# Pairing a strand and covering a helix on a LAMTOR3-like protein

An exposed β-strand beside a helix poses two chemical problems at once. The strand's backbone needs hydrogen-bond partners in the right register, while the nonpolar side chains next to it need a cover that fits without prying those bonds apart. A 63-residue minibinder faced such a site on the ragulator complex protein LAMTOR3-like. All structures and binding outcomes here were computed, not measured.

Target sequence: MAEEVQEYFKLILPTIEGLEAIVVTDKDGIPIAKASSGSVPQLALKPAFLSTFAMASEQANKLGLSQNKSIICMYSGHQLVQFNYHPVVVSLIAQESANTGSLLAVENEIQRALAELRNAVEFS

Starting binder: MEIRRFEHDGRTYVEAFDDNGRPLFVAPEEWADRVRELAEAFPDPRIAVIPDEDGYHLVFYEP

Structure prediction before any mutation:
């Protein structure tokens, strides 16, 4: 459920230095679940911004590139890391100084949480 | 569009530039035509395609 996932994300946020938000959206950028700190840029949370990069992942799949593992956006002031877990997209928004490798490693914790939620739903 | 090739970690990469000399994309040579199509869908961002063992990462960046 979205509420359970949000509580889990709230526990993860403070464990990664520089991580400011974890957002789960559909492919159009509409939020399903999120956790954020007060320092996250509000423009980074907007559906139009997040969906731009989800669209890039979809275009790459149509072109027959191998498996896209992530989208990384390196901007002044912040970075964005997206993982595509059809049918949802997970976005990590972080400070520019955050360690990108640490952000990529968070994927494993997120995948476990999403998989556990998916399994629980299938039993109900 | 101008094309350069270079070697890195045993793989040939293509670097593409527009008519004004601005970078458009970087990708492994075998993916260059498909990455060109992707870059055309996103006309202002620069794109790097970074292969990994069983997939790739897309990096969008600005100067």
């Amino acid at each position: 459920m979205a509420e359970e996932v949000q509580e889990y994300f709230k526990l993860i946020l403070p464990t990664i230095e520089g991580l400011e938000a974890i957002v789960v959206t559909d492919k159009d950028g509409i939020p399903i679940a999120k956790a954020s700190s007060g320092s996250v840029p509000q423009l980074a949370l907007k559906p139009a911004f997040l969906s731009t990069f989800a669209m890039a992942s979809e275009q790459a799949n149509k072109l027959g590139l191998s498996q896209n593992k992530s989208i990384i956006c390196m901007y002044s002031g912040h970075q964005l890391v997206q993982f595509n877990y059809h049918p949802v997209v997970v976005s990590l928004i972080a400070q520019e100084s955050a360690n990108t490798g640490s952000l990529l490693a968070v994927e494993n914790e997120i995948q476990r949480a999403l998989a556990e939620l998916r399994n629980a739903v299938e039993f109900s | 569009m101008e094309i350069r090739r270079f070697e890195h970690d045993g793989r040939t990469y293509v670097e593409a530039f527009d008519d004004n000399g601005r970078p458009l994309f970087v990708a492994p040579e075998e993916w260059a035509d498909r990455v060109r199509e992707l870059a055309e869908a996103f006309p202002d961002p620069r794109i790097a395609v970074i292969p990994d063992e069983d997939g790739y990462h897309l990096v969008f960046y600005e100067p």

In the starting model, the binder's fifth strand paired with the target's backbone from Q67 to M74. The binder's helix lay against the target's helix and following loop, around Q59, L63 and L65. Each round changed the parent sequence, meaning the best design up to that point. Residues below belong to the binder unless assigned to the target.

## The binder's helix and pairing strand

Round 1 tried W31D, replacing a helix tryptophan that rested on target loop residues L65 and S66. Computed binding went down, and W31 stayed. The variant could not be placed reliably on the target, probably because a small, charged aspartate is a poor cover for a leucine.

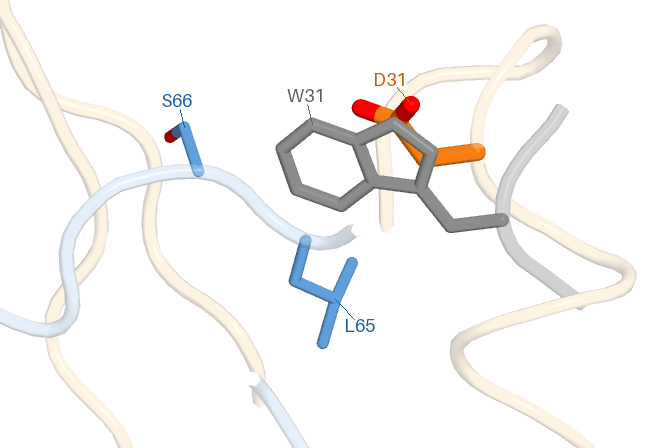
W31D beside target L65 and S66, with the old side chain in gray, the new one in orange and target residues in blue. Dashes in these pictures mark polar contacts in a single prediction; the text counts only contacts that most of the models share.

In round 2 the change was F60S. This strand phenylalanine sat among target F53, A56, I71 and C73, while its backbone hydrogen-bonded to target I72 and M74. Serine came out behind in the prediction, with no dependable binding geometry. It has the same backbone groups, so the missing nonpolar ring was the likely cause.

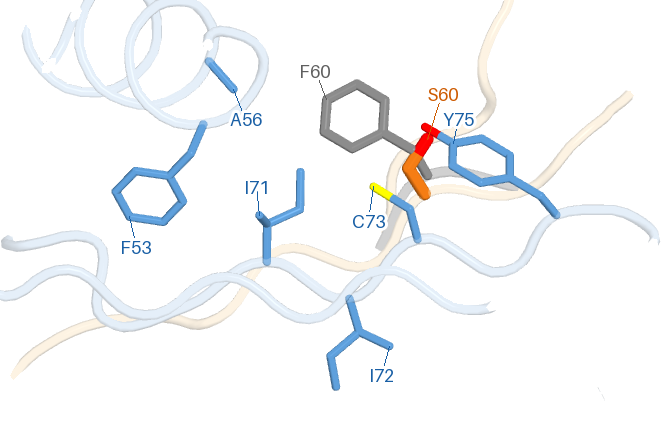
F60S with target F53, A56, I71 and C73.

Round 3 made Y56L at the strand's other end, where tyrosine touched target A60 and L65 through N68 and paired with the backbone of target Q67 and K69. The change was computed to be unfavorable, and the binder's placement became uncertain. Leucine may have suited this partly polar loop less well than a flat ring bearing a polar group.

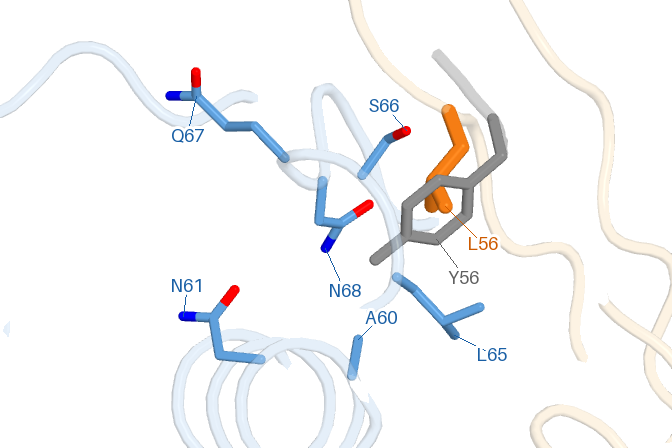
Y56L with target A60 and the loop from L65 to N68.

Round 4 combined V35T/E37W/F42L/F60L. V35, E37 and F42 had touched target L65, L63 and A56 respectively, and F60 had bridged the target's helix and strand. Computed binding was about level, so the parent sequence was retained. W37 and L42 kept their predecessors' partners, but T35 had no lasting contact. L60 held target I71 and C73 without reaching F53 or A56, and Y56 lost target A60. Gains and losses may have cancelled.

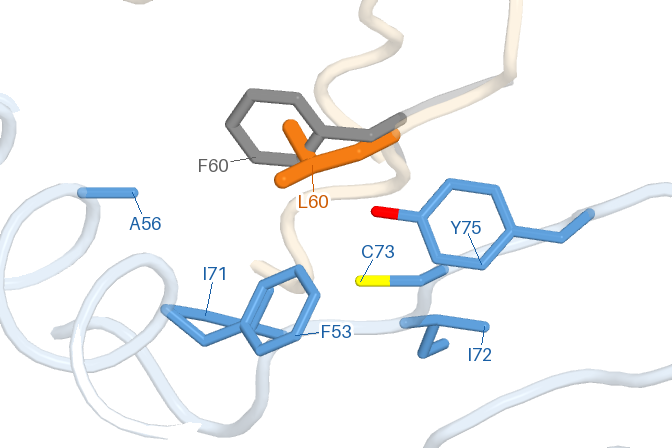
F60L with target F53, A56, I71 and C73.

Round 5 tested L58I in mid-strand, where leucine leaned on target I71 and made backbone hydrogen bonds to target S70 and I72. The isomer fell behind in the prediction and gave no trustworthy complex. Isoleucine branches right beside the backbone, so the position seemed sensitive to shape as well as hydrophobicity.

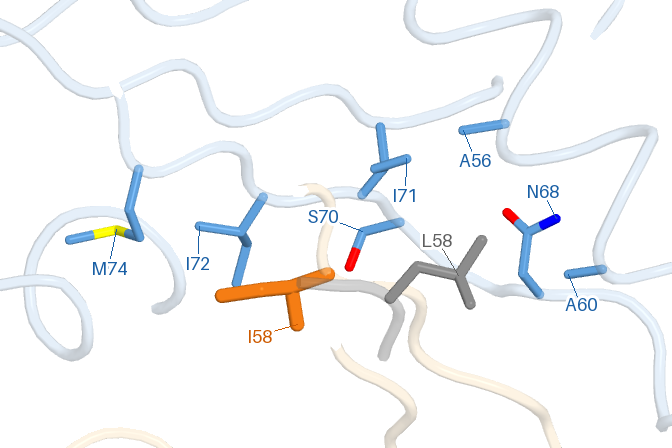
L58I with target A56, S70, I71 and I72.

## The loops and the rim

Round 6 introduced P45Y at a loop proline that had no consistent contact with the target. Computed binding went up, and Y45 entered the parent sequence. The tyrosine reached target F53, and E62 gained a backbone hydrogen bond with target M74, although V35 lost target L65 and Y56 lost target A60. Aromatic packing and longer strand pairing plausibly outweighed those losses.

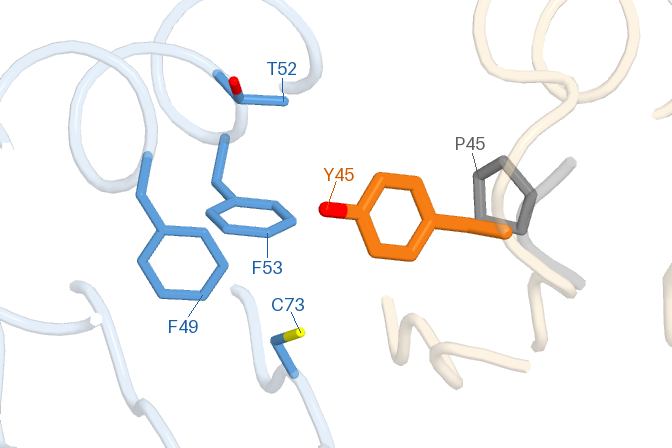
P45Y with target F49, T52, F53 and C73.

In round 7, D54Y replaced a loop aspartate that by then only grazed target S66 and Q67. It was computed to be unfavorable and was dropped. Tyrosine merely brushed target Q67 and K69, while L38 lost target A60. Removing a negative charge near the target's lysine may have mattered, but such faint contacts explain little.

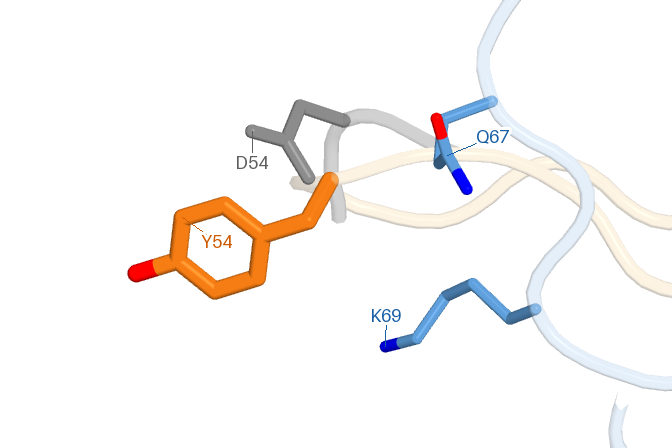
D54Y with target Q67 and K69.

Round 8 tried A41F, at a helix alanine with no regular partner on the target. The variant came out ahead in the prediction and became the parent sequence. F41 lay against target Q59, and Y56 gained a hydrogen bond to the backbone of target L65. The ring probably covered surface that a methyl group could not reach.

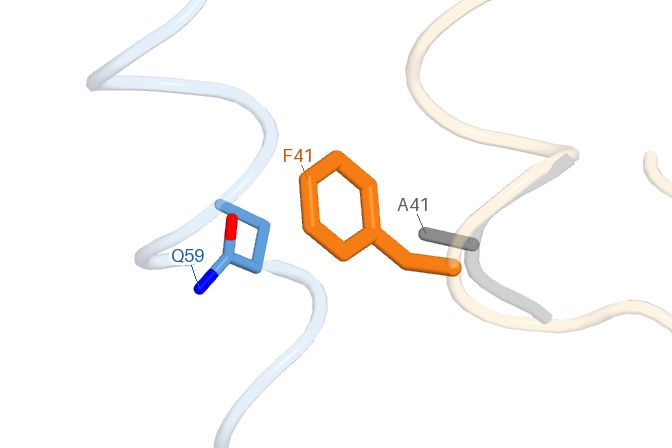
A41F with target Q59.

## Around the target's F53

Round 9 bundled V35L/Y45I/D54S/F60Y. V35 and D54 had only skimmed target L65 and Q67 respectively, whereas Y45 and F60 both met target F53, with F60 also touching target A56, I71 and C73. Computed binding dropped sharply, and no credible arrangement emerged. Burying a hydroxyl at 60 or losing the ring at 45 could each have hurt, but neither was isolated here.

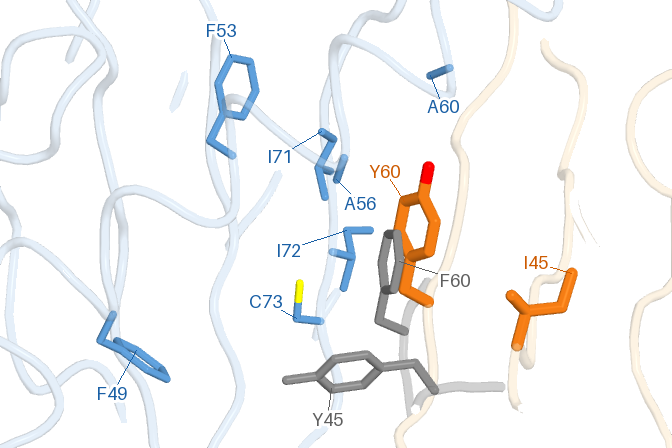
F60Y and Y45I with target F49, F53, I71 and C73.

Round 10 made E30D/E37R/Y45K/I50V. E37 had touched target L63 and Y45 target F53, while E30 and I50 had no stable contacts. The set was computed to be unfavorable. R37 and K45 kept the same partners, D30 and V50 found none, and L38 lost target L63. Lysine may have been a poorer neighbor for a phenyl ring than tyrosine, though the other changes could have contributed.

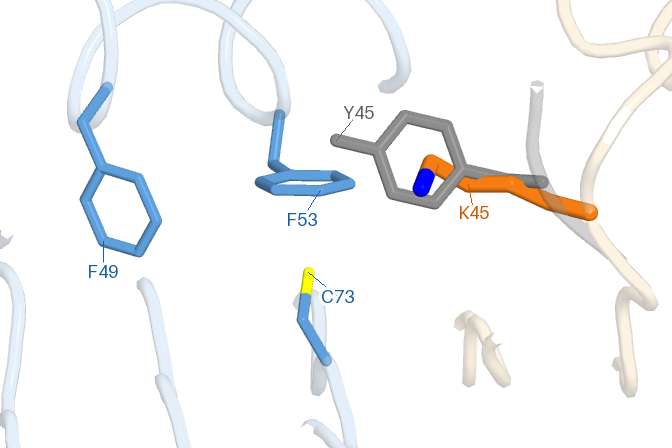
Y45K with target F49, F53 and C73.

With F60Q, round 11 put an amide in place of the ring lodged among target F53, A56, I71 and C73. It came out far behind in the prediction, without a reliable docked position. As with serine, a polar group seemed ill suited to these nonpolar surroundings.

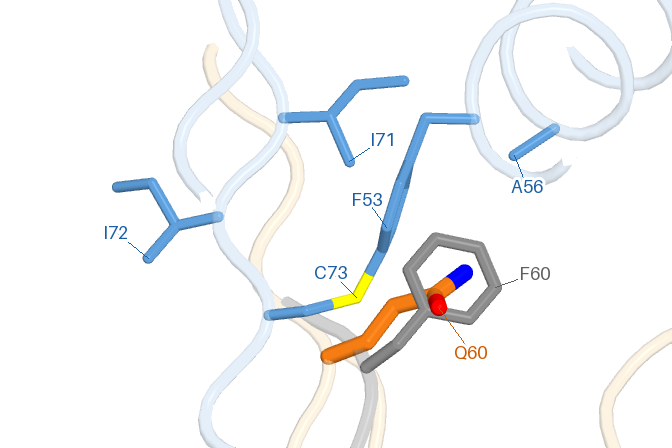
F60Q with target F53, A56, I71 and C73.

Round 12 tested F60L alone, against the same target residues. Computed binding went down, so phenylalanine remained. Leucine preserved the backbone pairing and touched target F53 and C73, but not A56 or I71. F42 also lost target T52, and Y56 its hydrogen bond to target L65. Leucine apparently could not span the whole patch, a cost that the other changes or the different parent sequence may have masked in round 4.

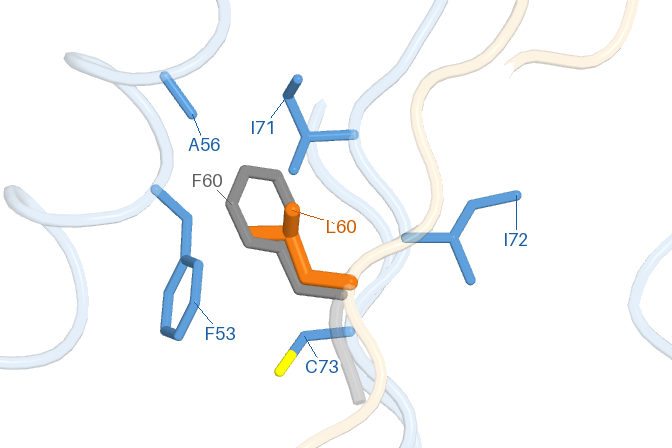
F60L among target F53, A56, I71 and C73.

## The end of the target's helix and its loop

Round 13 brought Y13W/R34Y/F42L/Y56H. Y13 had no steady partner, R34 lay on target G64 and L65 and hydrogen-bonded to the glycine's backbone, and F42 touched target T52, M55 and A56. Y56 ran along target L65, Q67 and N68. Computed binding rose by a large margin, and all four changes joined the parent sequence.

Y34 now covered target Q59, A60 and L63 and hydrogen-bonded to the backbone of target A56. H56 kept the strand pairing and formed hydrogen bonds to target S66, N68 and the Q67 backbone. L42 touched only target T52, and W13 stayed out of contact. Elsewhere, W31, L38 and Y45 gained target A60, A56 and C73 respectively, while E37 left target L63 and L38 left target Q59 and A60. Better helix coverage and a polar match for the loop were plausible reasons, but no single change could be credited from this round.

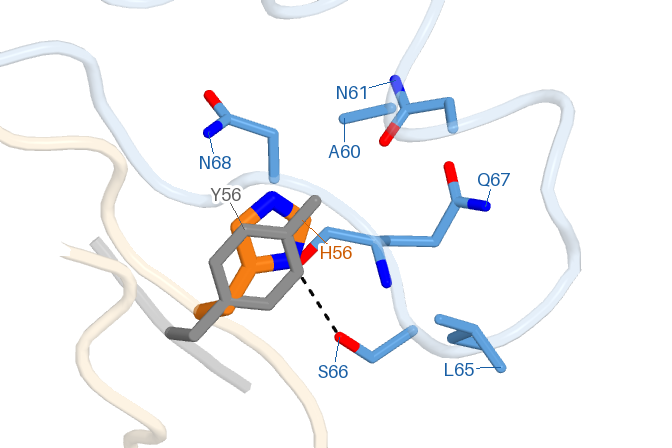
Y56H with target L65, S66, Q67 and N68.

Round 14 tried Y34V, replacing the ring that lay across target Q59, A60 and L63 and bonded to target A56. The change was computed to be unfavorable. Valine touched target A60, L63 and L65 but lacked the hydrogen bond and the reach to target Q59. Despite new contacts from E37, F41 and H56, W31 lost target A60 and L58 lost target A56. Tyrosine's length, its hydroxyl or both therefore appeared useful.

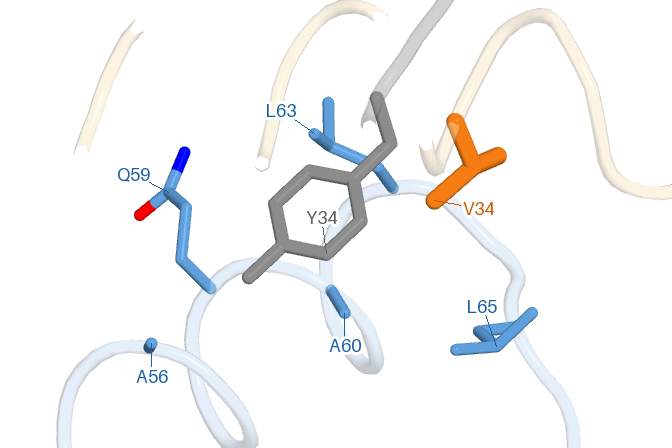
Y34V with target A56, Q59, A60, L63 and L65.

## Along the paired strands

Round 15 combined E30S/H56K/F60A/E62I. E30 had come to rest on target L65, H56 bonded to the target's loop, F60 touched target F53, I71 and C73, and E62 met target M74 and Y75. The variant landed far behind in the prediction, and its position on the target was unresolved. Earlier results made the lost ring at 60 a suspect, though not necessarily the only one.

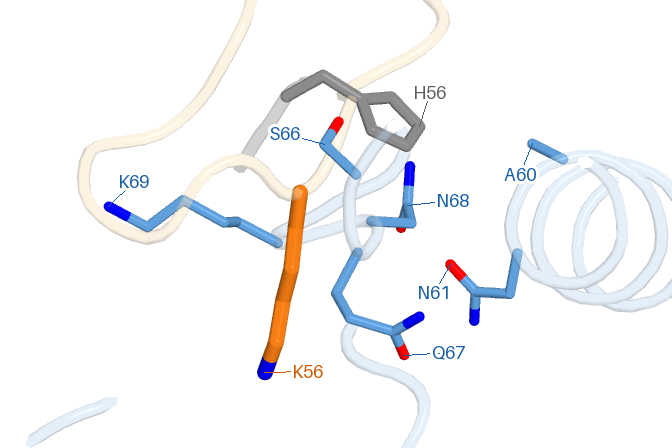
H56K, laid onto the earlier design's pose, with target S66, Q67, N68 and K69.

In round 16, L58W replaced the leucine that sat against target A56 and I71. Computed binding fell steeply. Tryptophan nevertheless kept both contacts and the backbone pairing, and added a hydrogen bond to target S57, while D54 gained a salt bridge to target K69. The contacts do not explain the result, although the bulky ring may have crowded the site.

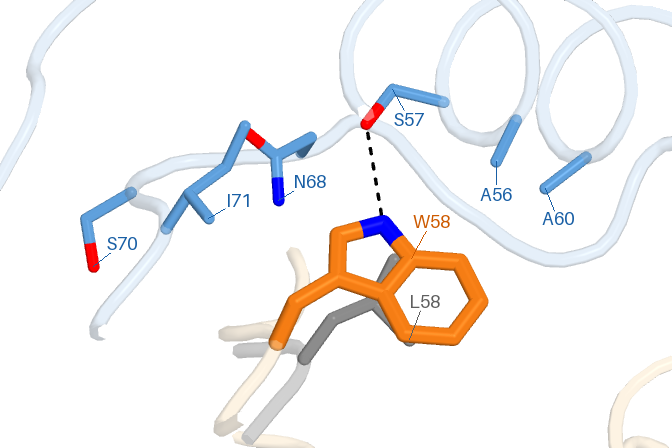
L58W with target A56, S57, S70 and I71.

Round 17 made D54E/H57R/L58V/Y61F. D54 had brushed target S66 and Q67, and H57 had touched target K69 and L104 while hydrogen-bonding to target S70. L58 had met target A56 and I71, and Y61 target M74. The combination was computed to be strongly unfavorable, leaving no well-defined complex. Valine shares isoleucine's branching and may have repeated the problem of round 5, but its effect could not be separated from the rest.

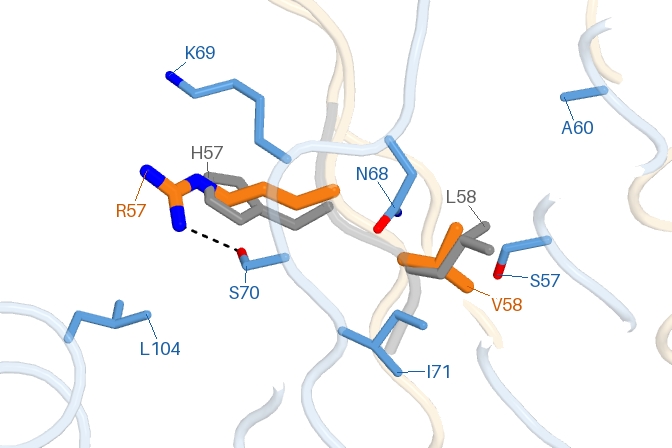
L58V and H57R with target K69, S70, I71 and L104.

Round 18 tested W31F/Y45V/H56Y/E62V. W31 had covered target A60, L63 and L65, and Y45 target F53 and C73. H56 had bonded to target S66 and N68, and E62 had met target M74 and Y75. Computed binding went far down, and the parent sequence stood. F31 reached only target L65, V45 lost steady contact, and L58 lost target A56. Y56 retained the strand pairing without histidine's extra hydrogen bonds, while V62 kept the glutamate's contacts. Several losses probably added up.

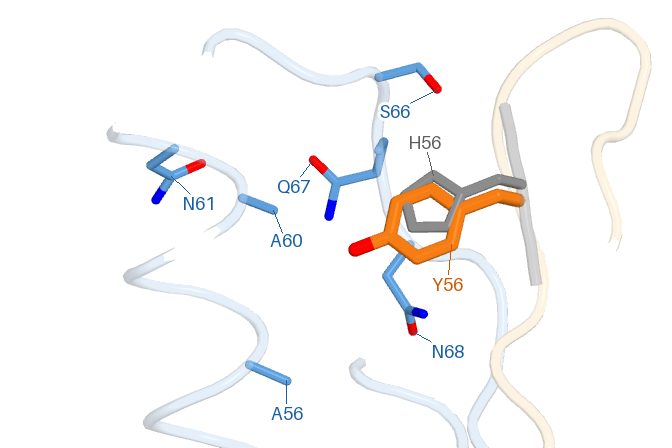
H56Y with target S66, Q67 and N68.

## The whole interface

The best design was the one from round 13, carrying Y13W/R34Y/A41F/F42L/P45Y/Y56H. It came out far ahead of the start in the prediction, and its interface was modelled with confidence.

Final binder: MEIRRFEHDGRTWVEAFDDNGRPLFVAPEEWADYVRELAEFLPDYRIAVIPDEDGHHLVFYEP

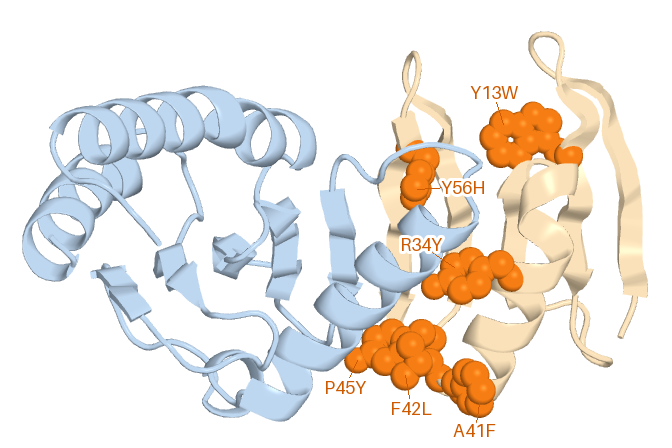
The final complex, with the target in pale blue, the binder in pale orange and side chains that differ from the start as orange spheres.

The predictions favored a binder whose residues 56 to 62 paired with the target's backbone from Q67 to M74 and carried closely fitted nonpolar side chains. At 58 that meant leucine, against target A56 and I71, rather than a β-branched or much larger residue. At 60 it meant phenylalanine, against target F53, I71 and C73, rather than anything smaller or polar. Polar contacts clustered near the target's loop, where H56 bonded to target S66 and N68, H57 bonded to target S70, and D52 formed a salt bridge with target K69, though none of these three residues was tested alone.

Around that strand, the predictions favored aromatic coverage: W31 over target L63 and L65, Y34 along the target's helix, and Y45 against target F53. F41 helped when introduced, although it had no steady contact in the final model. The changes to avoid, by the same predictions, included aspartate at 31, valine at 34, tyrosine at 54 and leucine at 56. Added bulk tended to raise computed binding where it reached uncovered surface at the rim, and lowered it in the middle of the paired strand.